Mutating a helical minibinder against an Erwinia heme-binding protein

The target is a heme-binding protein from Erwinia.

Target sequence: MSGYNAVVSSQPEGWSDKTVASQIQPSRSFKLADALLLGQFVREHAAEFGVPVVFSMVDAQGTQRHFFSMDHAMLISHQLAYQKAWTAASLRMTTEKLGQQVQPDMELAGLQYTPGICCIGGGLPFWSGGQLLGAVGVSGGRVYQDIAIARFALAQFSRTRYPLEYSHHYKELACIQAQRG

Starting binder sequence: SEEERLKRFLRRFRRELLEQFRARAPGSPAVDAFVRKIQSVINSNKSPRELAEDAVAFIDEKDEILAALQ

A model of the two together, with the target as the first chain:
């Protein structure tokens, strides 16, 4: 359940002063066309690896914006691609990094048993201008291939469409580790 | 082969990185060191898995360098 800020509904004059509104920089919106282009890059890189994959892309609210299954992709990969994308967007970390954080001696070990969470690499969130745009999930090859296909596609998108960032600017994991102490 | 494809990707990545940084950070020791690191991997006998993992890590490192130049 995502929290909705109240700025839109309850503050016509006091909080949405025309001067203040005009100073707010518009955030980048990840369009359907962008999701389709990213999917095309994933397909192309998967073909270079010789690996049939399933691709899912979810936006920052967790809504799936695009999905495809290459011919001969495994059945399980249909669920895993979506779960990887959703997990990465929800936690704002790669599912590879999450996999490291759910090891038996780590504070988050129990998270891997939460329904809908996938701790297998191949889920990658991405940002533009510091704002989360969503996440991609790739499943079908070896884990390193899934990760590389997704990361190469994101890098290609960043070169051809508009710049992306691939890591969170905040140190959320460091905060968790400091609490463990 | 997967190795040849990954090394071709790394060579393209290195070339594009140098073009991107030429105007923004001419003569930067950090960029020079990064380029040498990429070349070392290209010249290596690493496995396809290792090459792919290195390529992914280099993409991340480029983002860190770009952020530091702001």
């Amino acid at each position: 359940m995502s929290g909705y800020n109240a700025v839109v509904s309850s503050q016509p004059e006091g909080w949405s002063d025309k001067t203040v509104a005009s100073q707010i920089q518009p955030s980048r919106s990840f369009k359907l066309a962008d999701a389709l282009l990213l999917g095309q890059f994933v397909r192309e890189h998967a073909a270079e690896f010789g690996v049939p994959v399933v691709f899912s892309m979810v936006d920052a609210q967790g809504t799936q914006r695009h999905f495809f299954s290459m011919d001969h992709a495994m059945l399980i990969s249909h669920q895993l691609a979506y779960q990887k994308a959703w997990t990465a967007a929800s936690l704002r970390m790669t599912t590879e990094k999450l996999g490291q954080q759910v090891q038996p001696d780590m504070e988050l070990a129990g998270l891997q048993y939460t329904p809908g969470i996938c701790c297998i690499g191949g889920g990658l969130p991405f940002w533009s201008g510091g704002q989360l745009l969503g996440a991609v999930g790739v499943s079908g090859g070896r884990v390193y291939q899934d990760i590389a296909i997704a990361r190469f596609a994101l890098a290609q998108f960043s070169r051809t469409r508009y710049p992306l960032e691939y890591s969170h600017h905040y140190k959320e994991l460091a905060c968790i580790q400091a609490q463990r102490g | 082969s997967e190795e040849e494809r990954l090394k071709r990707f790394l060579r393209r990545f290195r070339r594009e990185l140098l073009e991107q940084f030429r105007a923004r950070a001419p003569g930067s020791p950090a960029v020079d060191a990064f380029v040498r690191k990429i070349q070392s991997v290209i010249n290596s006998n690493k496995s396809p898995r290792e090459l792919a993992e290195d390529a992914v890590a280099f993409i991340d490192e480029k983002d860190e360098i770009l952020a530091a130049l702001q």

All structures and outcomes described here came from computation, and no affinity was measured.

The first mutant, Glu16→Leu + Ala52→Gly, was predicted to diminish binding sharply compared with the starting binder, which served as the template. It yielded no reliable complex. In the template, Glu16 formed a salt bridge with the target's Arg159, and Ala52 rested against the target's Tyr144. Leucine cannot pair with a charge, and glycine removes a methyl group while tending to loosen a helix, so either could have been responsible.

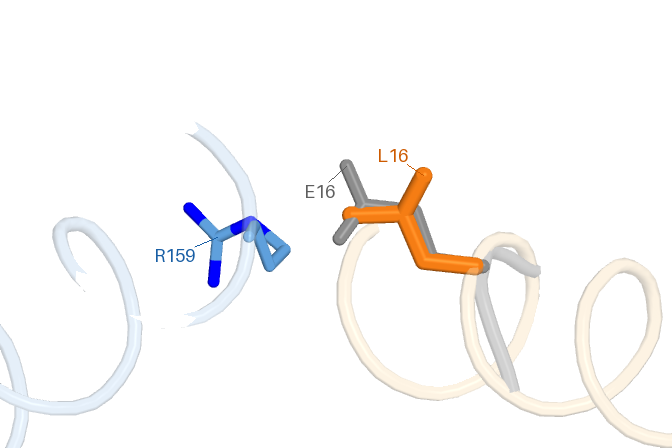
Glu16→Leu near the target's Arg159, overlaid on the template's pose, with the old side chain gray, the new one orange and target residues blue. Dashes in these pictures mark polar contacts in a single prediction; the text counts only contacts that most of the models share.

With Arg49→Ile + Ile59→Gln, the binder was far less likely to bind, by the model, and its position became uncertain. Arg49 had lain against the target's Tyr144, while Ile59 had nestled among the target's Arg151, Phe152 and Ala155. A polar amide may have suited that largely nonpolar patch poorly.

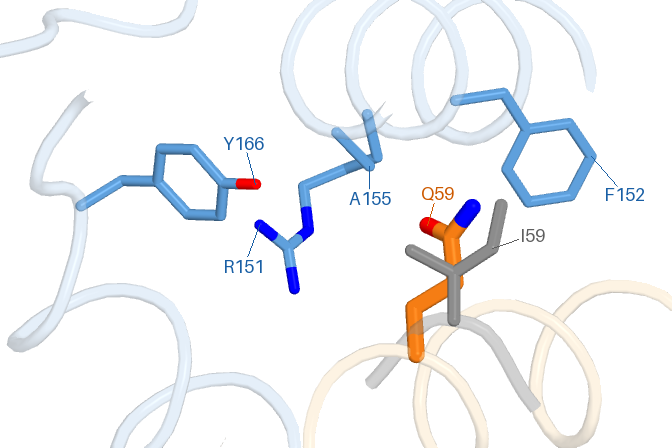
Ile59→Gln with the target's Arg151, Phe152, Ala155 and Tyr166.

Glu2→His + Glu16→Gln greatly underperformed in silico, with no dependable placement. Glu2 had touched the target's Phe49 and hydrogen-bonded to its Tyr144. Glutamine kept the shape of Glu16 but lacked the charge for a salt bridge. The two effects could not be separated.

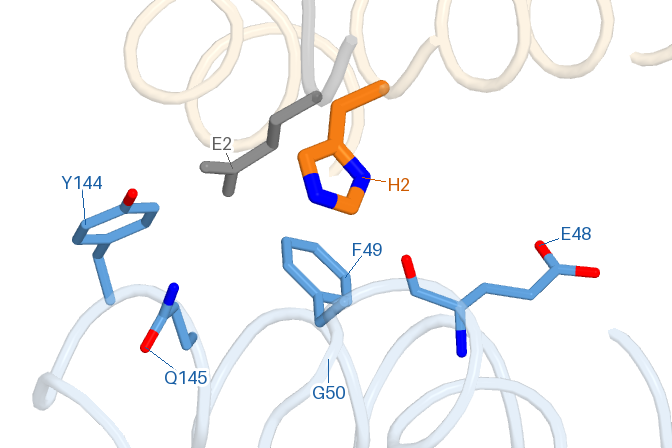
Glu2→His with the target's Glu48, Phe49, Gly50, Tyr144 and Gln145.

For Glu16→Tyr + Arg49→Leu, predicted binding was heavily reduced, and the model could not settle on a complex. The binder again gave up the acid facing the target's Arg159, and a shorter, branched side chain replaced the arginine beside the target's Tyr144.

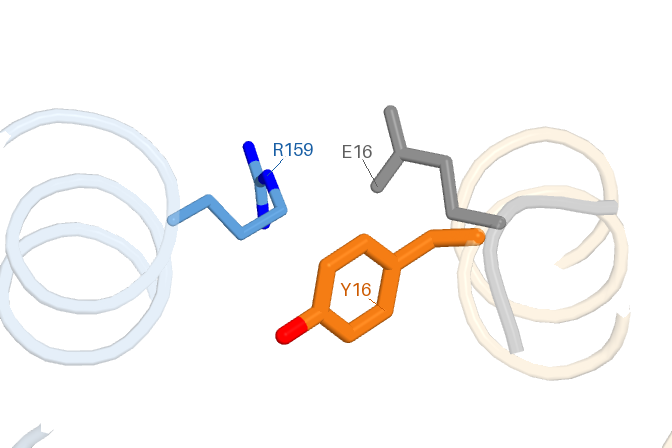
Glu16→Tyr near the target's Arg159, overlaid on the template's pose.

Glu2→Asp + Arg49→Glu underperformed in silico, though it kept a defined pose. Asp2 preserved the contacts of Glu2 and added a hydrogen bond to the target's Gln145, and the binder's Glu49 still lay against the target's Tyr144. Elsewhere, the binder's Glu16 packed against the target's Arg159, but its Val56 lost touch with the target's Ala148. An extra hydrogen bond did not guarantee a better result.

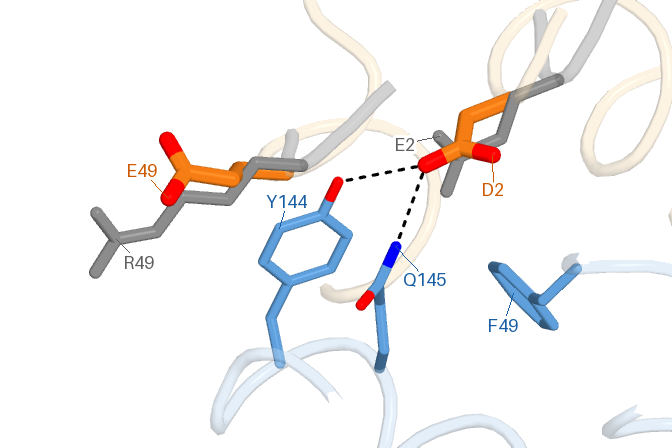
Glu2→Asp + Arg49→Glu with the target's Phe49, Tyr144 and Gln145.

The mutant Glu53→Asp + Val56→Lys was predicted to diminish binding severely and gave no trustworthy structure. Glu53 had only grazed the target's Tyr144, whereas Val56 had sat against the target's Ala148 and Arg151. Lysine was the likelier cause, since it put a long, positive side chain into a snug site beside an arginine.

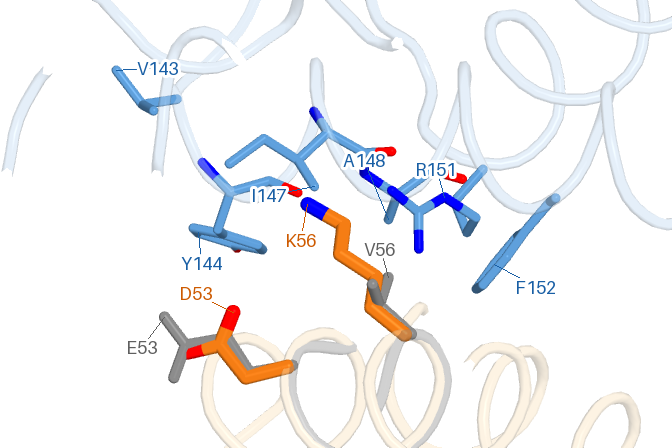
Glu53→Asp + Val56→Lys overlaid on the template's pose, with target residues including Tyr144, Ala148 and Arg151.

Glu2→Arg + Asp63→Asn made the binder much less likely to bind, by the model, leaving no credible pose. The mutations reversed the charge beside the target's Phe49 and Tyr144 and neutralized the residue touching the target's Tyr166. Neither could be singled out.

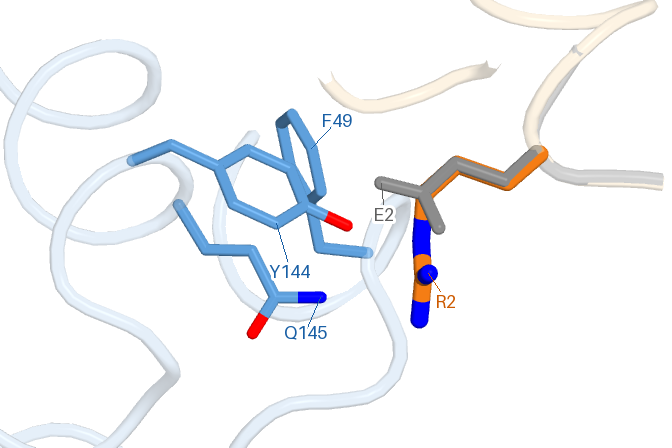
Glu2→Arg overlaid on the template's pose, with the target's Phe49, Tyr144 and Gln145.

Pro48→Gly + Arg49→Glu outperformed the template in silico and replaced it. The contacts did not explain the gain: before and after, binder position 48 brushed the target's Tyr144 and position 49 packed against it. An acid may have suited the vicinity of the target's Arg142, or glycine may have let the third helix adjust. Because Arg49→Glu had also appeared in a poorer mutant, it could not take the credit alone.

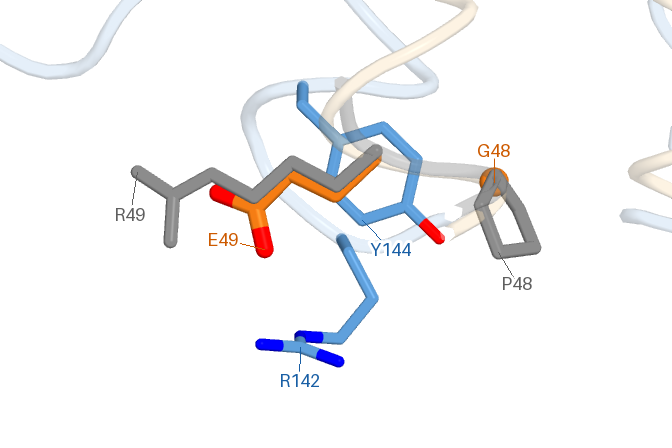
Pro48→Gly + Arg49→Glu with the target's Arg142 and Tyr144.

On this new template, Arg5→Leu + Ile59→Asp reduced predicted binding. Leu5 touched the target's Glu48 and Phe49 but lost the arginine's hydrogen bond to the Glu48 backbone. Asp59 gained a salt bridge to the target's Arg151 and a hydrogen bond to its Tyr166, while giving up isoleucine's packing on Arg151, Phe152 and Ala155. The binder's Val56 also left the target's Ala148, and its Arg12 approached the like-charged target Arg159. The new polar bonds, including one from Asp63 to the target's Ser167, apparently did not offset these costs.

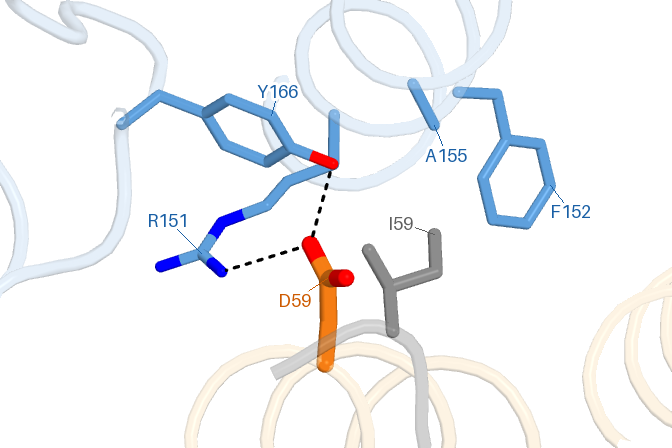
Ile59→Asp with the target's Arg151, Phe152, Ala155 and Tyr166.

Phe9→Gln + Asp60→Trp fell far short of the template in silico, with no convincing complex. Phe9 had packed against the target's Phe152, and Asp60 had paired with the target's Arg151. The mutant thus made a hydrophobic contact polar and traded a salt bridge for a bulky ring.

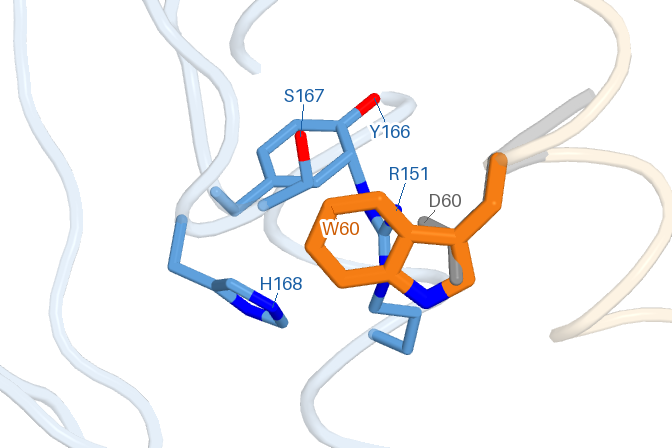
Asp60→Trp overlaid on the template's pose, with the target's Arg151, Tyr166, Ser167 and His168.

When Glu2→Arg + Leu6→Ile was modelled, predicted binding dropped steeply and the binder could not be placed reliably. Glu2 had been hydrogen-bonded to the target's Tyr144 and Gln145, and Leu6 had touched its Phe49 and Phe152. Isoleucine branches closer to the backbone than leucine and may have fitted those rings less well.

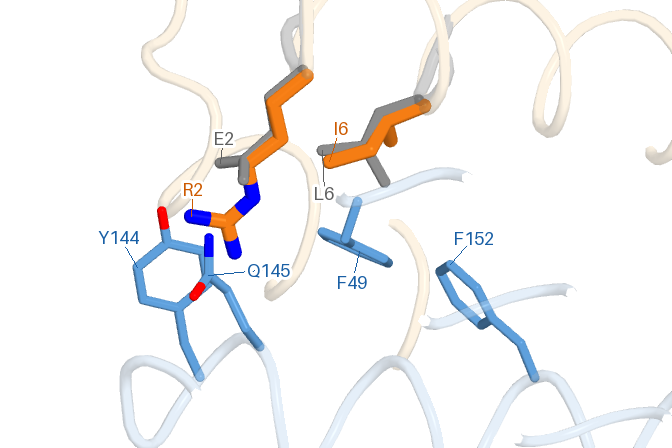
Glu2→Arg + Leu6→Ile overlaid on the template's pose, with the target's Phe49, Tyr144, Gln145 and Phe152.

Phe9→Ile + Ile59→Leu was predicted to boost binding and became the template. Where Phe9 had contacted only the target's Phe152, Ile9 also reached the target's Glu48 and Phe49. Leu59 kept the packing on the target's Arg151, Phe152 and Ala155, though not on Tyr166. Binder residues 2, 5 and 6 each shed a packing contact, and the binder's Lys62 neared the target's positive Arg159. The gain suggested a better fit of the hydrophobic surfaces, from either mutation or both.

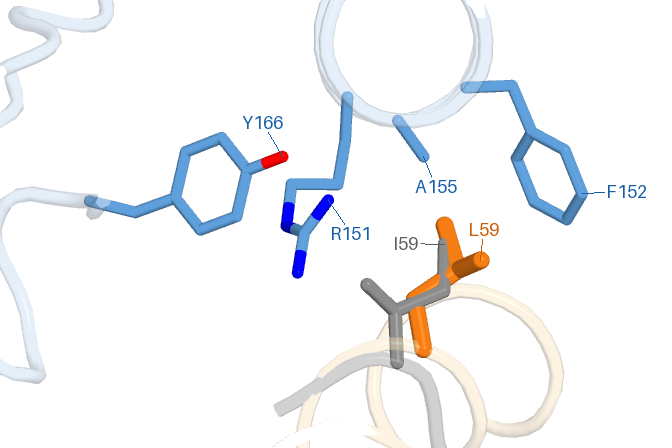
Ile59→Leu with the target's Arg151, Phe152, Ala155 and Tyr166.

Predicted binding improved with Glu2→Arg + Leu18→Arg, and both mutations were carried forward. The contacts offered little explanation. Position 2 lost its hydrogen bonds to the target's Tyr144 and Gln145 and instead lay against the target's Arg142, despite their like charges. Position 18 had no stable target contact in either form. The binder's Arg5 gained packing on the target's Gly50, while Glu16 lost its salt bridge to the target's Arg159. Since Glu2→Arg had featured in two much poorer mutants, its effect probably depended on the surrounding sequence, or its partner mutations drove the outcomes.

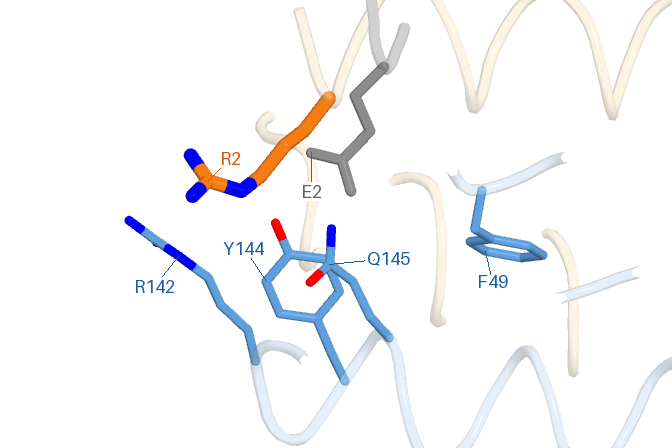
Glu2→Arg with the target's Phe49, Arg142, Tyr144 and Gln145.

Arg12→Asn + Asp63→Leu left the binder far less likely to bind, by the model, and shifted its pose. Arg12 had formed a salt bridge with the target's Glu48, whereas the shorter, neutral Asn12 made no lasting contact. Position 63 went from skimming the target's Tyr166 to packing on its His168, which apparently did not compensate.

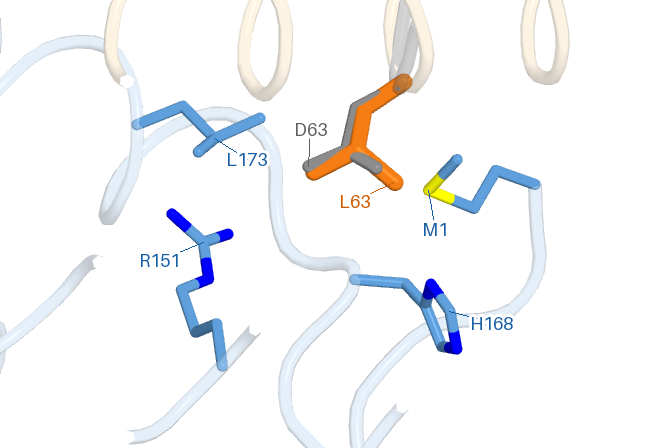
Asp63→Leu with the target's Met1, Arg151, His168 and Leu173, the earlier binder overlaid on the mutant's pose.

Ile9→Val + Glu49→Asp underperformed in silico by a wide margin and produced no reliable pose. Each side chain lost just one carbon. That may have been enough to pull binder position 9 back from the target's Glu48, Phe49 and Phe152, or binder position 49 from the target's Tyr144.

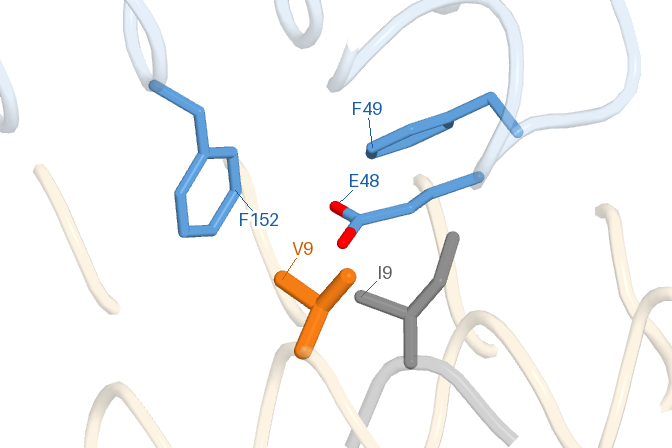
Ile9→Val with the target's Glu48, Phe49 and Phe152.

Ile9→Val + Asp60→Ser was predicted to diminish binding greatly, again without a dependable complex. Serine could not sustain the salt bridge from Asp60 to the target's Arg151. Two poor results with Val9 hinted that it was too small, although it was never tested alone.

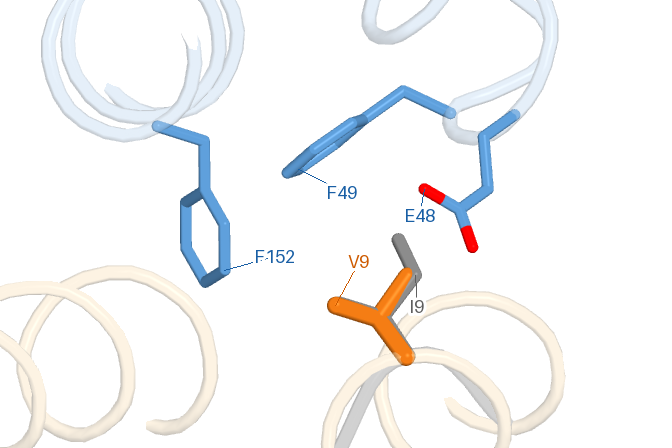
Ile9→Val overlaid on the template's pose, with the target's Glu48, Phe49 and Phe152.

The best design carried Glu2→Arg + Phe9→Ile + Leu18→Arg + Pro48→Gly + Arg49→Glu + Ile59→Leu. It far outperformed the starting binder in silico, and its interface was modelled with confidence.

Final binder sequence: SREERLKRILRRFRRELREQFRARAPGSPAVDAFVRKIQSVINSNKSGEELAEDAVAFLDEKDEILAALQ

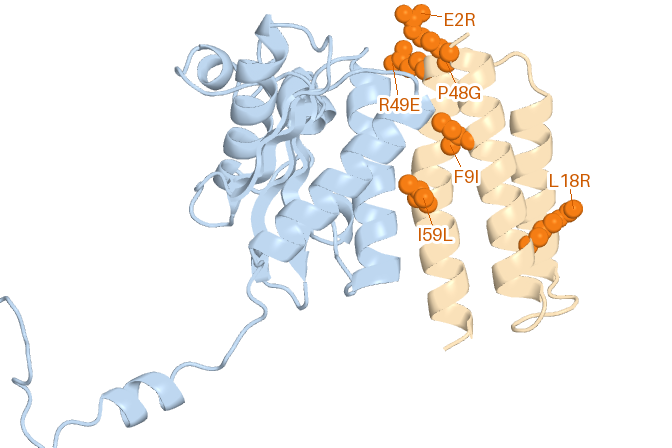
The whole final complex, with the target pale blue, the binder pale orange and side chains that differ from the start as orange spheres.

For this target, the predictions favored a hydrophobic center built from the binder's first and third helices. Leu6 and Ile9 covered the target's Phe49, while Ile9, Ala55 and Leu59 surrounded its Phe152. Val56 fitted against the target's Ala148 and Arg151, and Ala52 and Glu49 met its Tyr144. Around this center, the predictions favored an acid at binder position 60 for the target's Arg151, and arginines at positions 5 and 12 for the backbone and side chain of the target's Glu48. Glu16 was retained, and every mutant replacing it fared poorly, although its salt bridge proved dispensable in the model.

The changes to avoid were polar or charged residues at binder positions 9, 56 and 59, valine at position 9, and loss of the charges at positions 12 and 60. Because mutations always came in pairs, these preferences remain inferences, but the predictions generally favored close nonpolar packing over additional polar bonds.